The surface covered by this antibody Fv is a patch of helices and loops where aromatic and aliphatic side chains lie among positive charges. It belongs to a STAS/SEC14 domain-containing protein from Tepidibacillus. The structures and binding outcomes here are all predictions, with no experiments behind them.

Target: MEHPIIAYPSENRIEWSYRREDSVMLLLELIEKNLLLLQGKPFVFLVDIRLIRYILPDDKKIIFQLIHQIKSHGLVGLAYLVDFRNYIRMQTLISLNQLPFKEVVFKREDEARKYLNDLITDSLKKCIL

Starting design: VH: EVQLVESGGGLVQPGGSLRLSCAASEITSDEYADRWVRQAPGKGLEWVSDIDSDGSTDYADSVKGRFSISRDNSKNTMYLQMSDLRAEDTAVYYCARSWVENDNYKDVWGQGTTVTVSS VL: DIQMTQSPASLSASVGDRVTISCQASQDIDDYLNWYQHKPGRAPKLLIFDAVILATGVPSRFSGSGSGTHFTLTISSLQPEDIATYYCLQHLYDPPTFGGGTKVEIK

Numbering is sequential along each chain. Binder residues are labelled heavy or light, and the baseline is the best design so far.

## Design 1

Q: Light Asp30 grazes target Ile55, Pro57 and Arg89. Light Tyr32 rests against target Tyr54 and Arg89, hydrogen-bonding to that arginine and the Ile55 backbone. Is the binder improved by light Asp30Asn and Tyr32Lys?

A: It appears not; predicted binding worsens greatly, and no reliable pose emerges. Removing an acid and adding a lysine beside target Arg89 may be electrostatically costly.

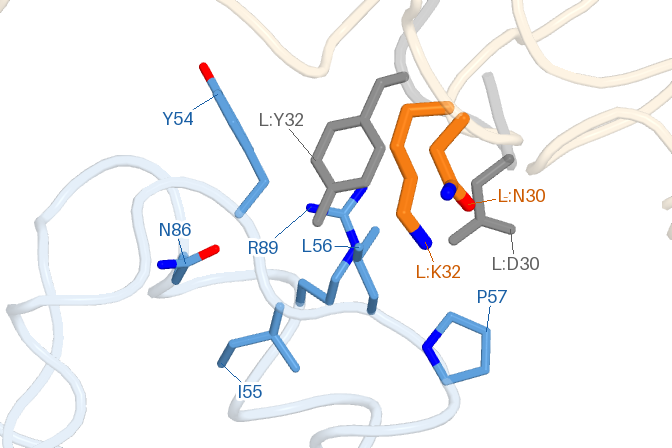
Light Tyr32Lys and Asp30Asn, with old side chains gray and new ones orange, near target Tyr54, Ile55, Pro57 and Arg89 in blue. In every panel, a dashed line is a polar contact in that particular model; a bond that most other predictions lack is treated as absent in the text.

## Design 2

Q: Light Asp31 forms a salt bridge with target Arg89, and light Asp94 skims target Tyr54. Should we expect light Asp31Tyr with Asp94Gln to keep, gain or lose binding?

A: It is likely to lose binding. The pose is uncertain, but giving up the salt bridge is a plausible cause.

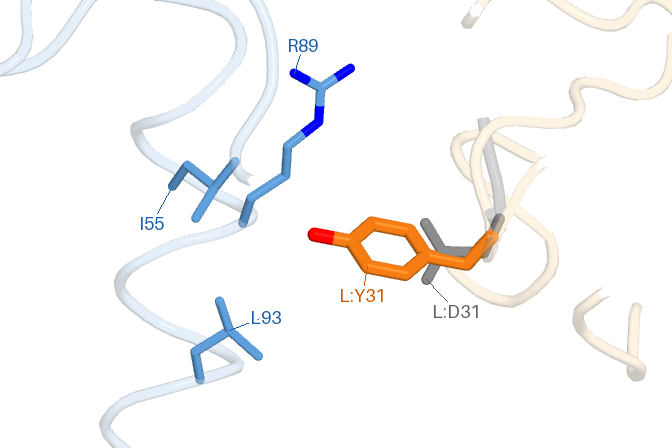
Light Asp31Tyr near target Ile55, Arg89 and Leu93.

## Design 3

Q: Heavy Glu31 brushes target Phe84 and Lys107, while light Val52 makes no lasting contact. How does heavy Glu31Asp with light Val52Asn compare with the baseline?

A: It is predicted to bind about as well, so the baseline stays. The shorter acid brushes only target Phe84, and light Asn52 remains out of contact, suggesting little was at stake.

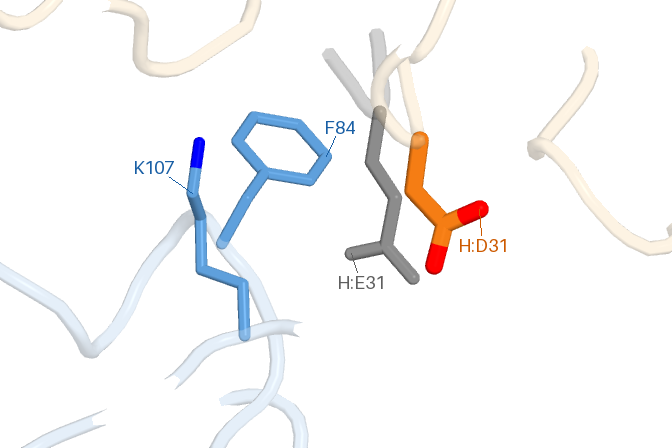
Heavy Glu31Asp near target Phe84 and Lys107.

## Design 4

Q: Like heavy Glu31, heavy Asn104 makes only glancing contact, in its case with target Ile88. Do heavy Glu31Met and Asn104Phe improve the binder?

A: It appears not; predicted binding hardly changes. The methionine settles against target Phe84, but the phenylalanine still only skims target Ile88. Extra hydrophobic contact here seems to add little.

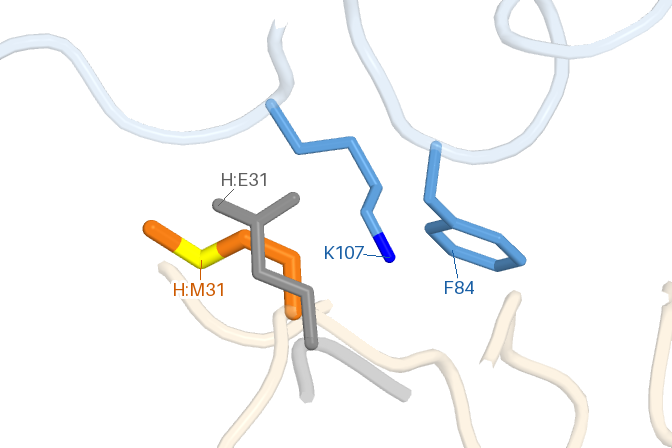
Heavy Glu31Met beside target Phe84 and Lys107.

## Design 5

Q: Heavy Asp103 hydrogen-bonds to target Tyr87, and light Phe49, in the framework, grazes target Arg85. Would heavy Asp103Asn with light Phe49Trp keep, gain or lose binding?

A: It is likely to keep it. The bond to target Tyr87 disappears, and the tryptophan finds no stable contact. Perhaps in compensation, heavy Tyr105 hydrogen-bonds to the target's Arg85 backbone and light His91 presses against target Tyr54.

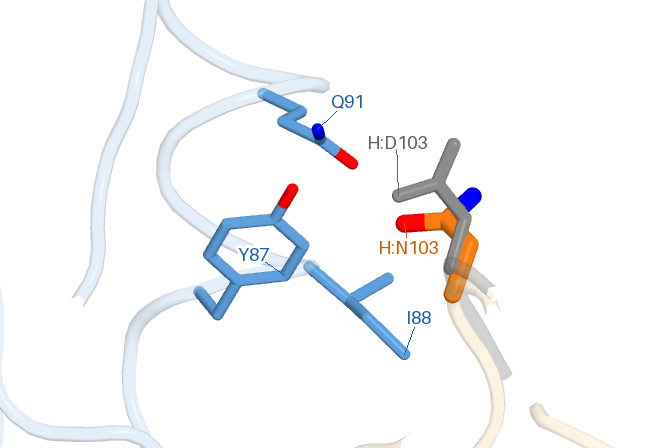
Heavy Asp103Asn near target Tyr87, Ile88 and Gln91.

## Design 6

Q: Heavy Asp52 forms a salt bridge with target Arg85, close to the like charge of target Asp83. Light Tyr32 lies against target Tyr54 and Arg89. How does heavy Asp52Phe with light Tyr32Arg fare?

A: It is predicted to bind far more weakly than the baseline, with no dependable pose. The missing salt bridge and repulsion from target Arg89 could both contribute.

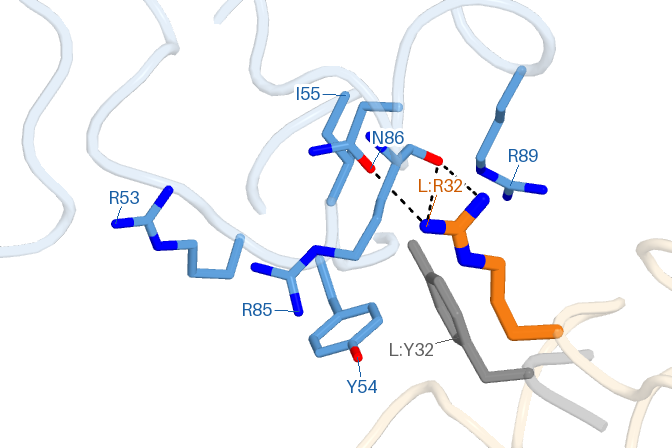
Light Tyr32Arg near target Tyr54, Ile55 and Arg89.

## Design 7

Q: Take the same two residues, with their bonds to target Arg85, Ile55 and Arg89. Is the binder improved by heavy Asp52Tyr and light Tyr32Trp?

A: It appears not; computed binding falls sharply, and the pose is unresolved. Neither substitution adds a cation, so lost polar bonds or excess bulk may be responsible.

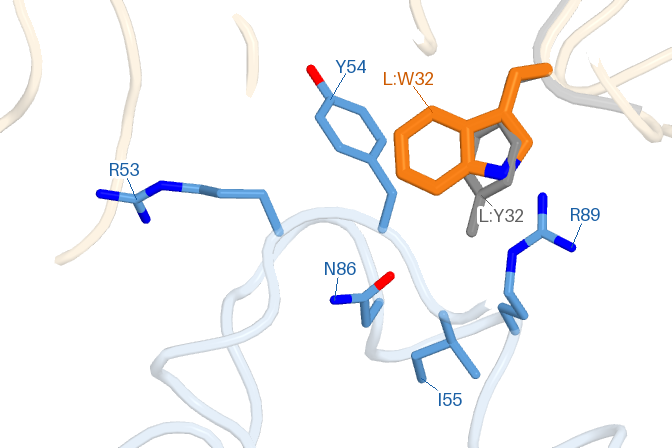
Light Tyr32Trp, laid onto the baseline's pose, near target Tyr54, Ile55 and Arg89.

## Design 8

Q: Heavy Asp52 pairs with target Arg85, and heavy Asp103 bonds to target Tyr87. Is binding kept, gained or lost with heavy Asp52Leu and Asp103Gly?

A: A large loss is predicted, with no trustworthy pose. Since Design 5 tolerates losing the bond to target Tyr87, suspicion falls on the leucine, although glycine may also loosen the third heavy-chain binding loop.

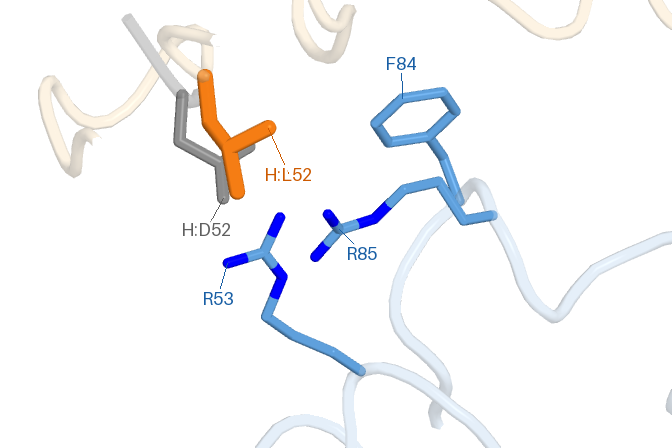
Heavy Asp52Leu near target Arg53, Phe84 and Arg85.

## Design 9

Q: Heavy Ser98 just reaches target Phe84, next to the arginine that heavy Asp52 engages. How does heavy Asp52Asn with Ser98Thr compare with the baseline?

A: Its modelled binding is much the same. The asparagine hydrogen-bonds to target Arg85, and the threonine nestles against target Phe84. A polar partner for this arginine may suffice, even without a charge.

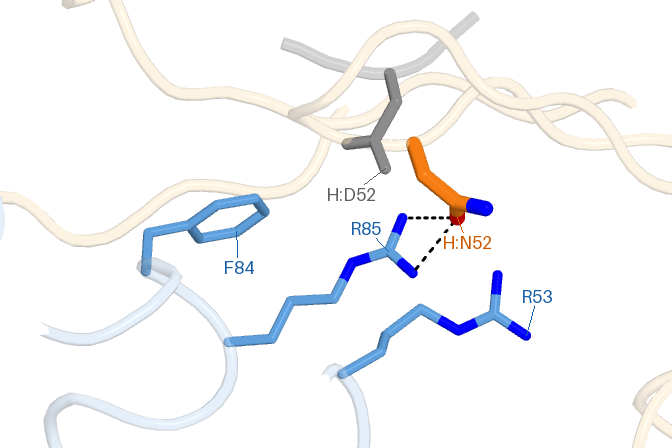
Heavy Asp52Asn beside target Arg53, Phe84 and Arg85.

## Design 10

Q: Heavy Tyr105 brushes target Phe84 and Ile88, as light Asp30 does target Ile55, Pro57 and Arg89. Do heavy Tyr105Ser and light Asp30Met improve the binder?

A: It appears not; predicted binding worsens greatly, leaving no clear pose. Such faint contacts do not explain the drop, though the tyrosine may support its own loop.

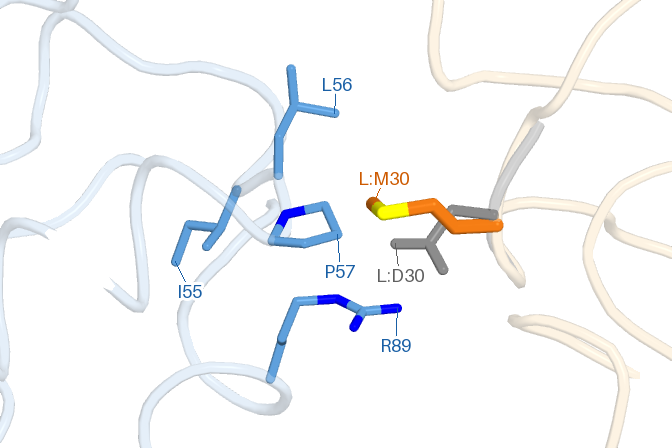
Light Asp30Met near target Ile55, Leu56, Pro57 and Arg89.

## Design 11

Q: Heavy Ser56 has no regular target partner, whereas heavy Asp52 has target Arg85. Should heavy Asp52Leu with Ser56Glu keep, gain or lose binding?

A: It is expected to lose a great deal, and no convincing pose forms. The leucine is shared with Design 8, strengthening the inference that this position needs polarity.

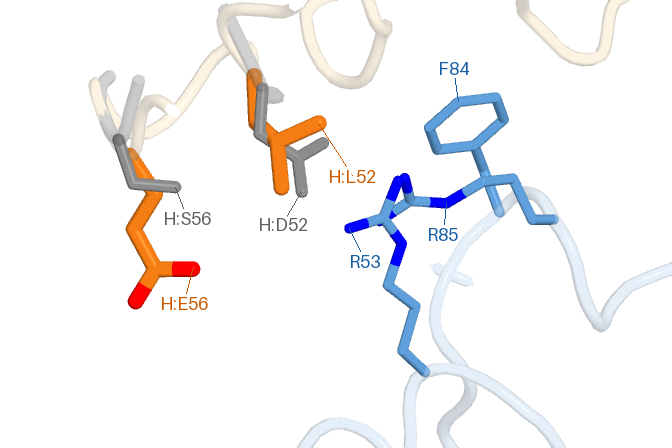
Heavy Asp52Leu and Ser56Glu with target Arg53, Phe84 and Arg85.

## Design 12

Q: Light Asp50 forms a salt bridge with target Arg89, and light Leu92 leans on target Tyr54 and Leu56. How does light Asp50Arg with Leu92Trp compare with the baseline?

A: It is predicted to bind far more weakly, without a settled pose. Charge reversal probably turns attraction into repulsion, and the tryptophan may also crowd its neighbours.

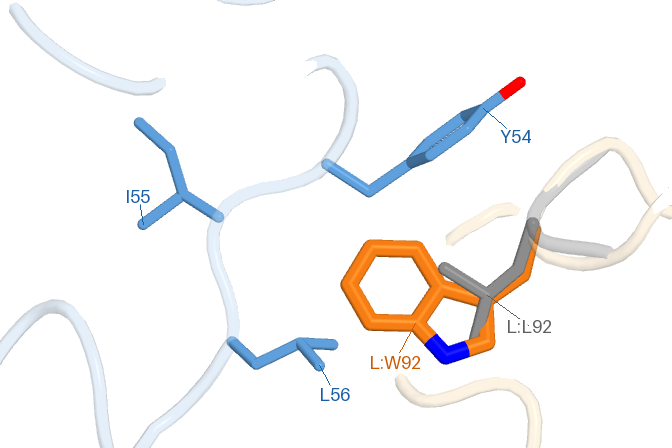
Light Leu92Trp, laid onto the baseline's pose, near target Tyr54, Ile55 and Leu56.

## Design 13

Q: Heavy Ser98 only grazes target Phe84, and light Asp30 skims target Ile55, Pro57 and Arg89. Is the binder improved by heavy Ser98Asp and light Asp30Tyr?

A: It appears so; predicted binding improves greatly, and both substitutions enter the baseline. The aspartate sits against target Phe84, while the tyrosine covers target Leu56 and Pro57 as light Leu92 releases that leucine. A broad ring plausibly suits this nonpolar patch, but neither substitution can be credited alone.

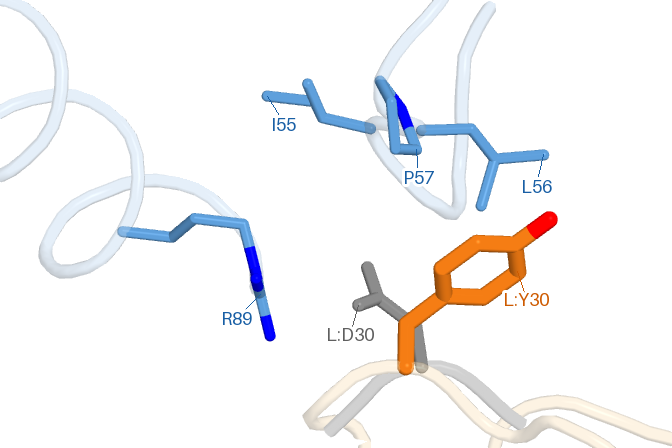
Light Asp30Tyr near target Ile55, Leu56, Pro57 and Arg89.

## Design 14

Q: Light Tyr32 still engages target Tyr54, Ile55 and Arg89, while light Ile53 scarcely reaches target Ile88. Would light Tyr32Ile with Ile53Phe keep, gain or lose binding?

A: It is likely to gain binding, and both substitutions carry forward. The isoleucine retains only the contact with target Tyr54, and the phenylalanine rests on target Ile88. Heavy Asp52 gains a salt bridge to target Arg53, and light His91 settles against target Tyr54. Together these gains may outweigh the tyrosine's lost hydrogen bonds.

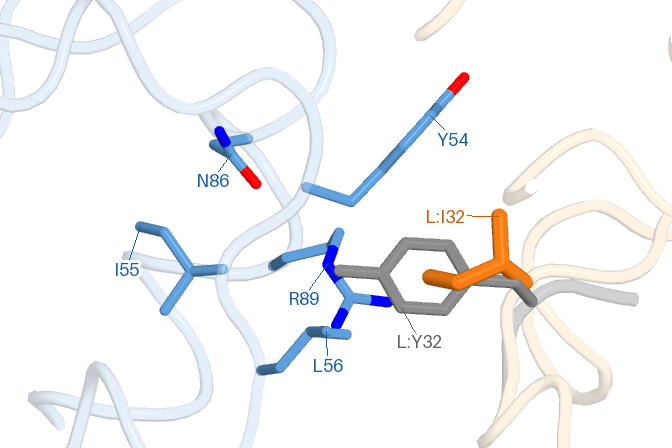
Light Tyr32Ile near target Tyr54, Ile55 and Arg89.

## Design 15

Q: Heavy Tyr32 brushes target Phe84, and light Tyr30 covers target Leu56 and Pro57. How does heavy Tyr32His with light Tyr30Phe compare with the baseline?

A: It is predicted to bind about equally, so neither substitution is kept. Both new rings preserve the old contacts, suggesting that the hydroxyl of light Tyr30 is dispensable.

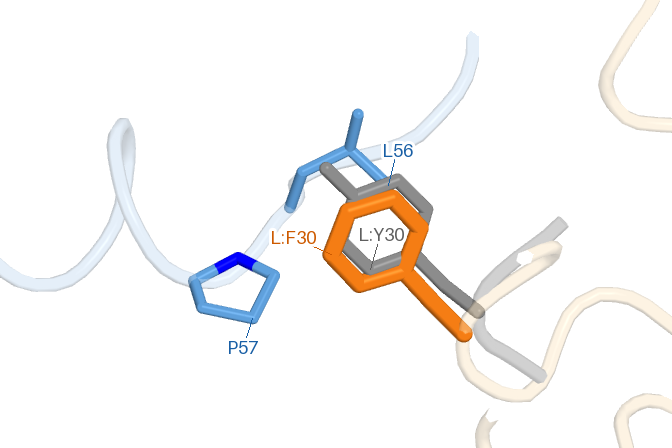
Light Tyr30Phe beside target Leu56 and Pro57.

## Design 16

Q: Heavy Ala33 lies against target Phe84, and light Ile32 against target Tyr54. Do heavy Ala33Leu and light Ile32Arg improve the binder?

A: It appears not; computed binding worsens greatly. Both contacts persist, and the arginine even hydrogen-bonds to the target's Ile55 backbone. However, its charge sits beside target Arg89, and heavy Asp52 loses its salt bridges. Repulsion, displacement by the larger leucine, or both may be responsible.

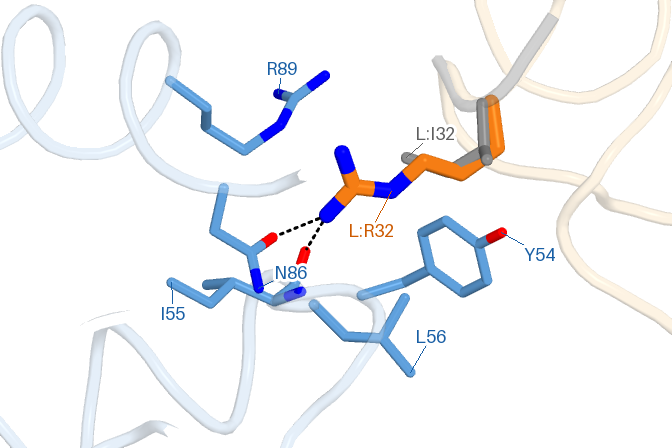
Light Ile32Arg near target Tyr54, Ile55 and Arg89.

## Design 17

Q: Light Ala55 makes no lasting contact, while light His91 touches and hydrogen-bonds to target Tyr54. Should light Ala55Leu with His91Leu keep, gain or lose binding?

A: It is likely to gain binding, and it becomes the baseline. Light Leu91 lies against target Tyr54 without a hydrogen bond, light Leu92 leaves that ring, and light Phe53 now also meets target Arg89. Nonpolar packing may suit the target's tyrosine, though light Leu55, still out of contact, could help indirectly.

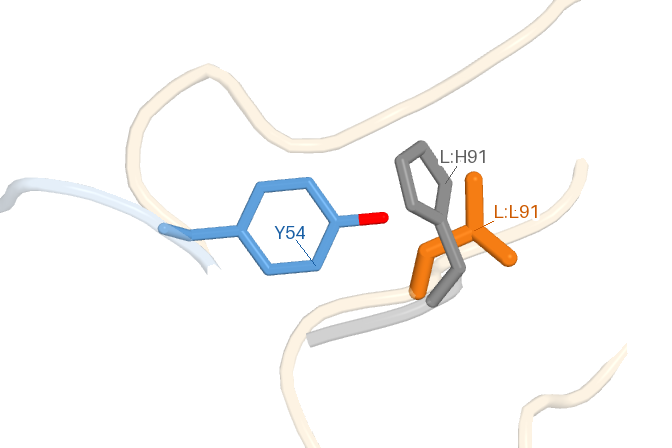
Light His91Leu beside target Tyr54.

## What the predictions favor

Design 17 is the best overall, with far better predicted binding than the start. It carries heavy Ser98Asp and light Asp30Tyr, Tyr32Ile, Ile53Phe, Ala55Leu and His91Leu.

Final design: VH: EVQLVESGGGLVQPGGSLRLSCAASEITSDEYADRWVRQAPGKGLEWVSDIDSDGSTDYADSVKGRFSISRDNSKNTMYLQMSDLRAEDTAVYYCARDWVENDNYKDVWGQGTTVTVSS VL: DIQMTQSPASLSASVGDRVTISCQASQDIYDILNWYQHKPGRAPKLLIFDAVFLLTGVPSRFSGSGSGTHFTLTISSLQPEDIATYYCLQLLYDPPTFGGGTKVEIK

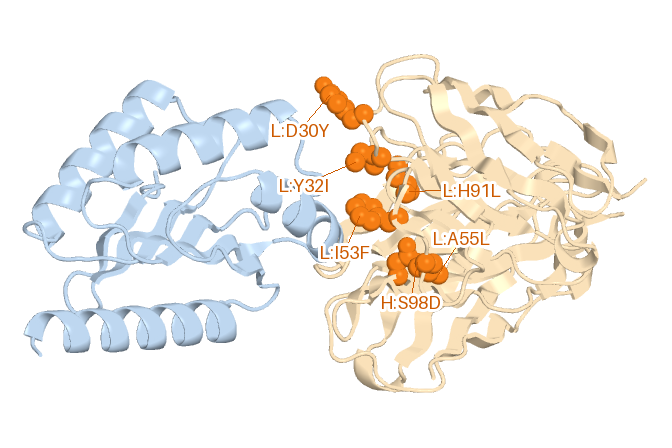
The final complex, with the target pale blue, the binder pale orange and side chains that differ from the start as orange spheres.

Because substitutions come in pairs, individual preferences remain inferences. The predictions favor covering the target's exposed nonpolar groups: an aromatic ring at light 30 for target Leu56 and Pro57, another at light 53 for target Ile88, and aliphatic side chains at light 32 and 91 for target Tyr54. Heavy Ala33, Asp98, Val100 and Tyr105 surround target Phe84.

They also favor polar partners for the target's positive charges: light Asp31 and Asp50 for target Arg89, heavy Asp30 for target Lys107, and aspartate or asparagine at heavy 52 for target Arg85. They argue against hydrophobic or aromatic residues at heavy 52, against removing the acids paired with target Arg89, and against a positive charge at light 32 or 50.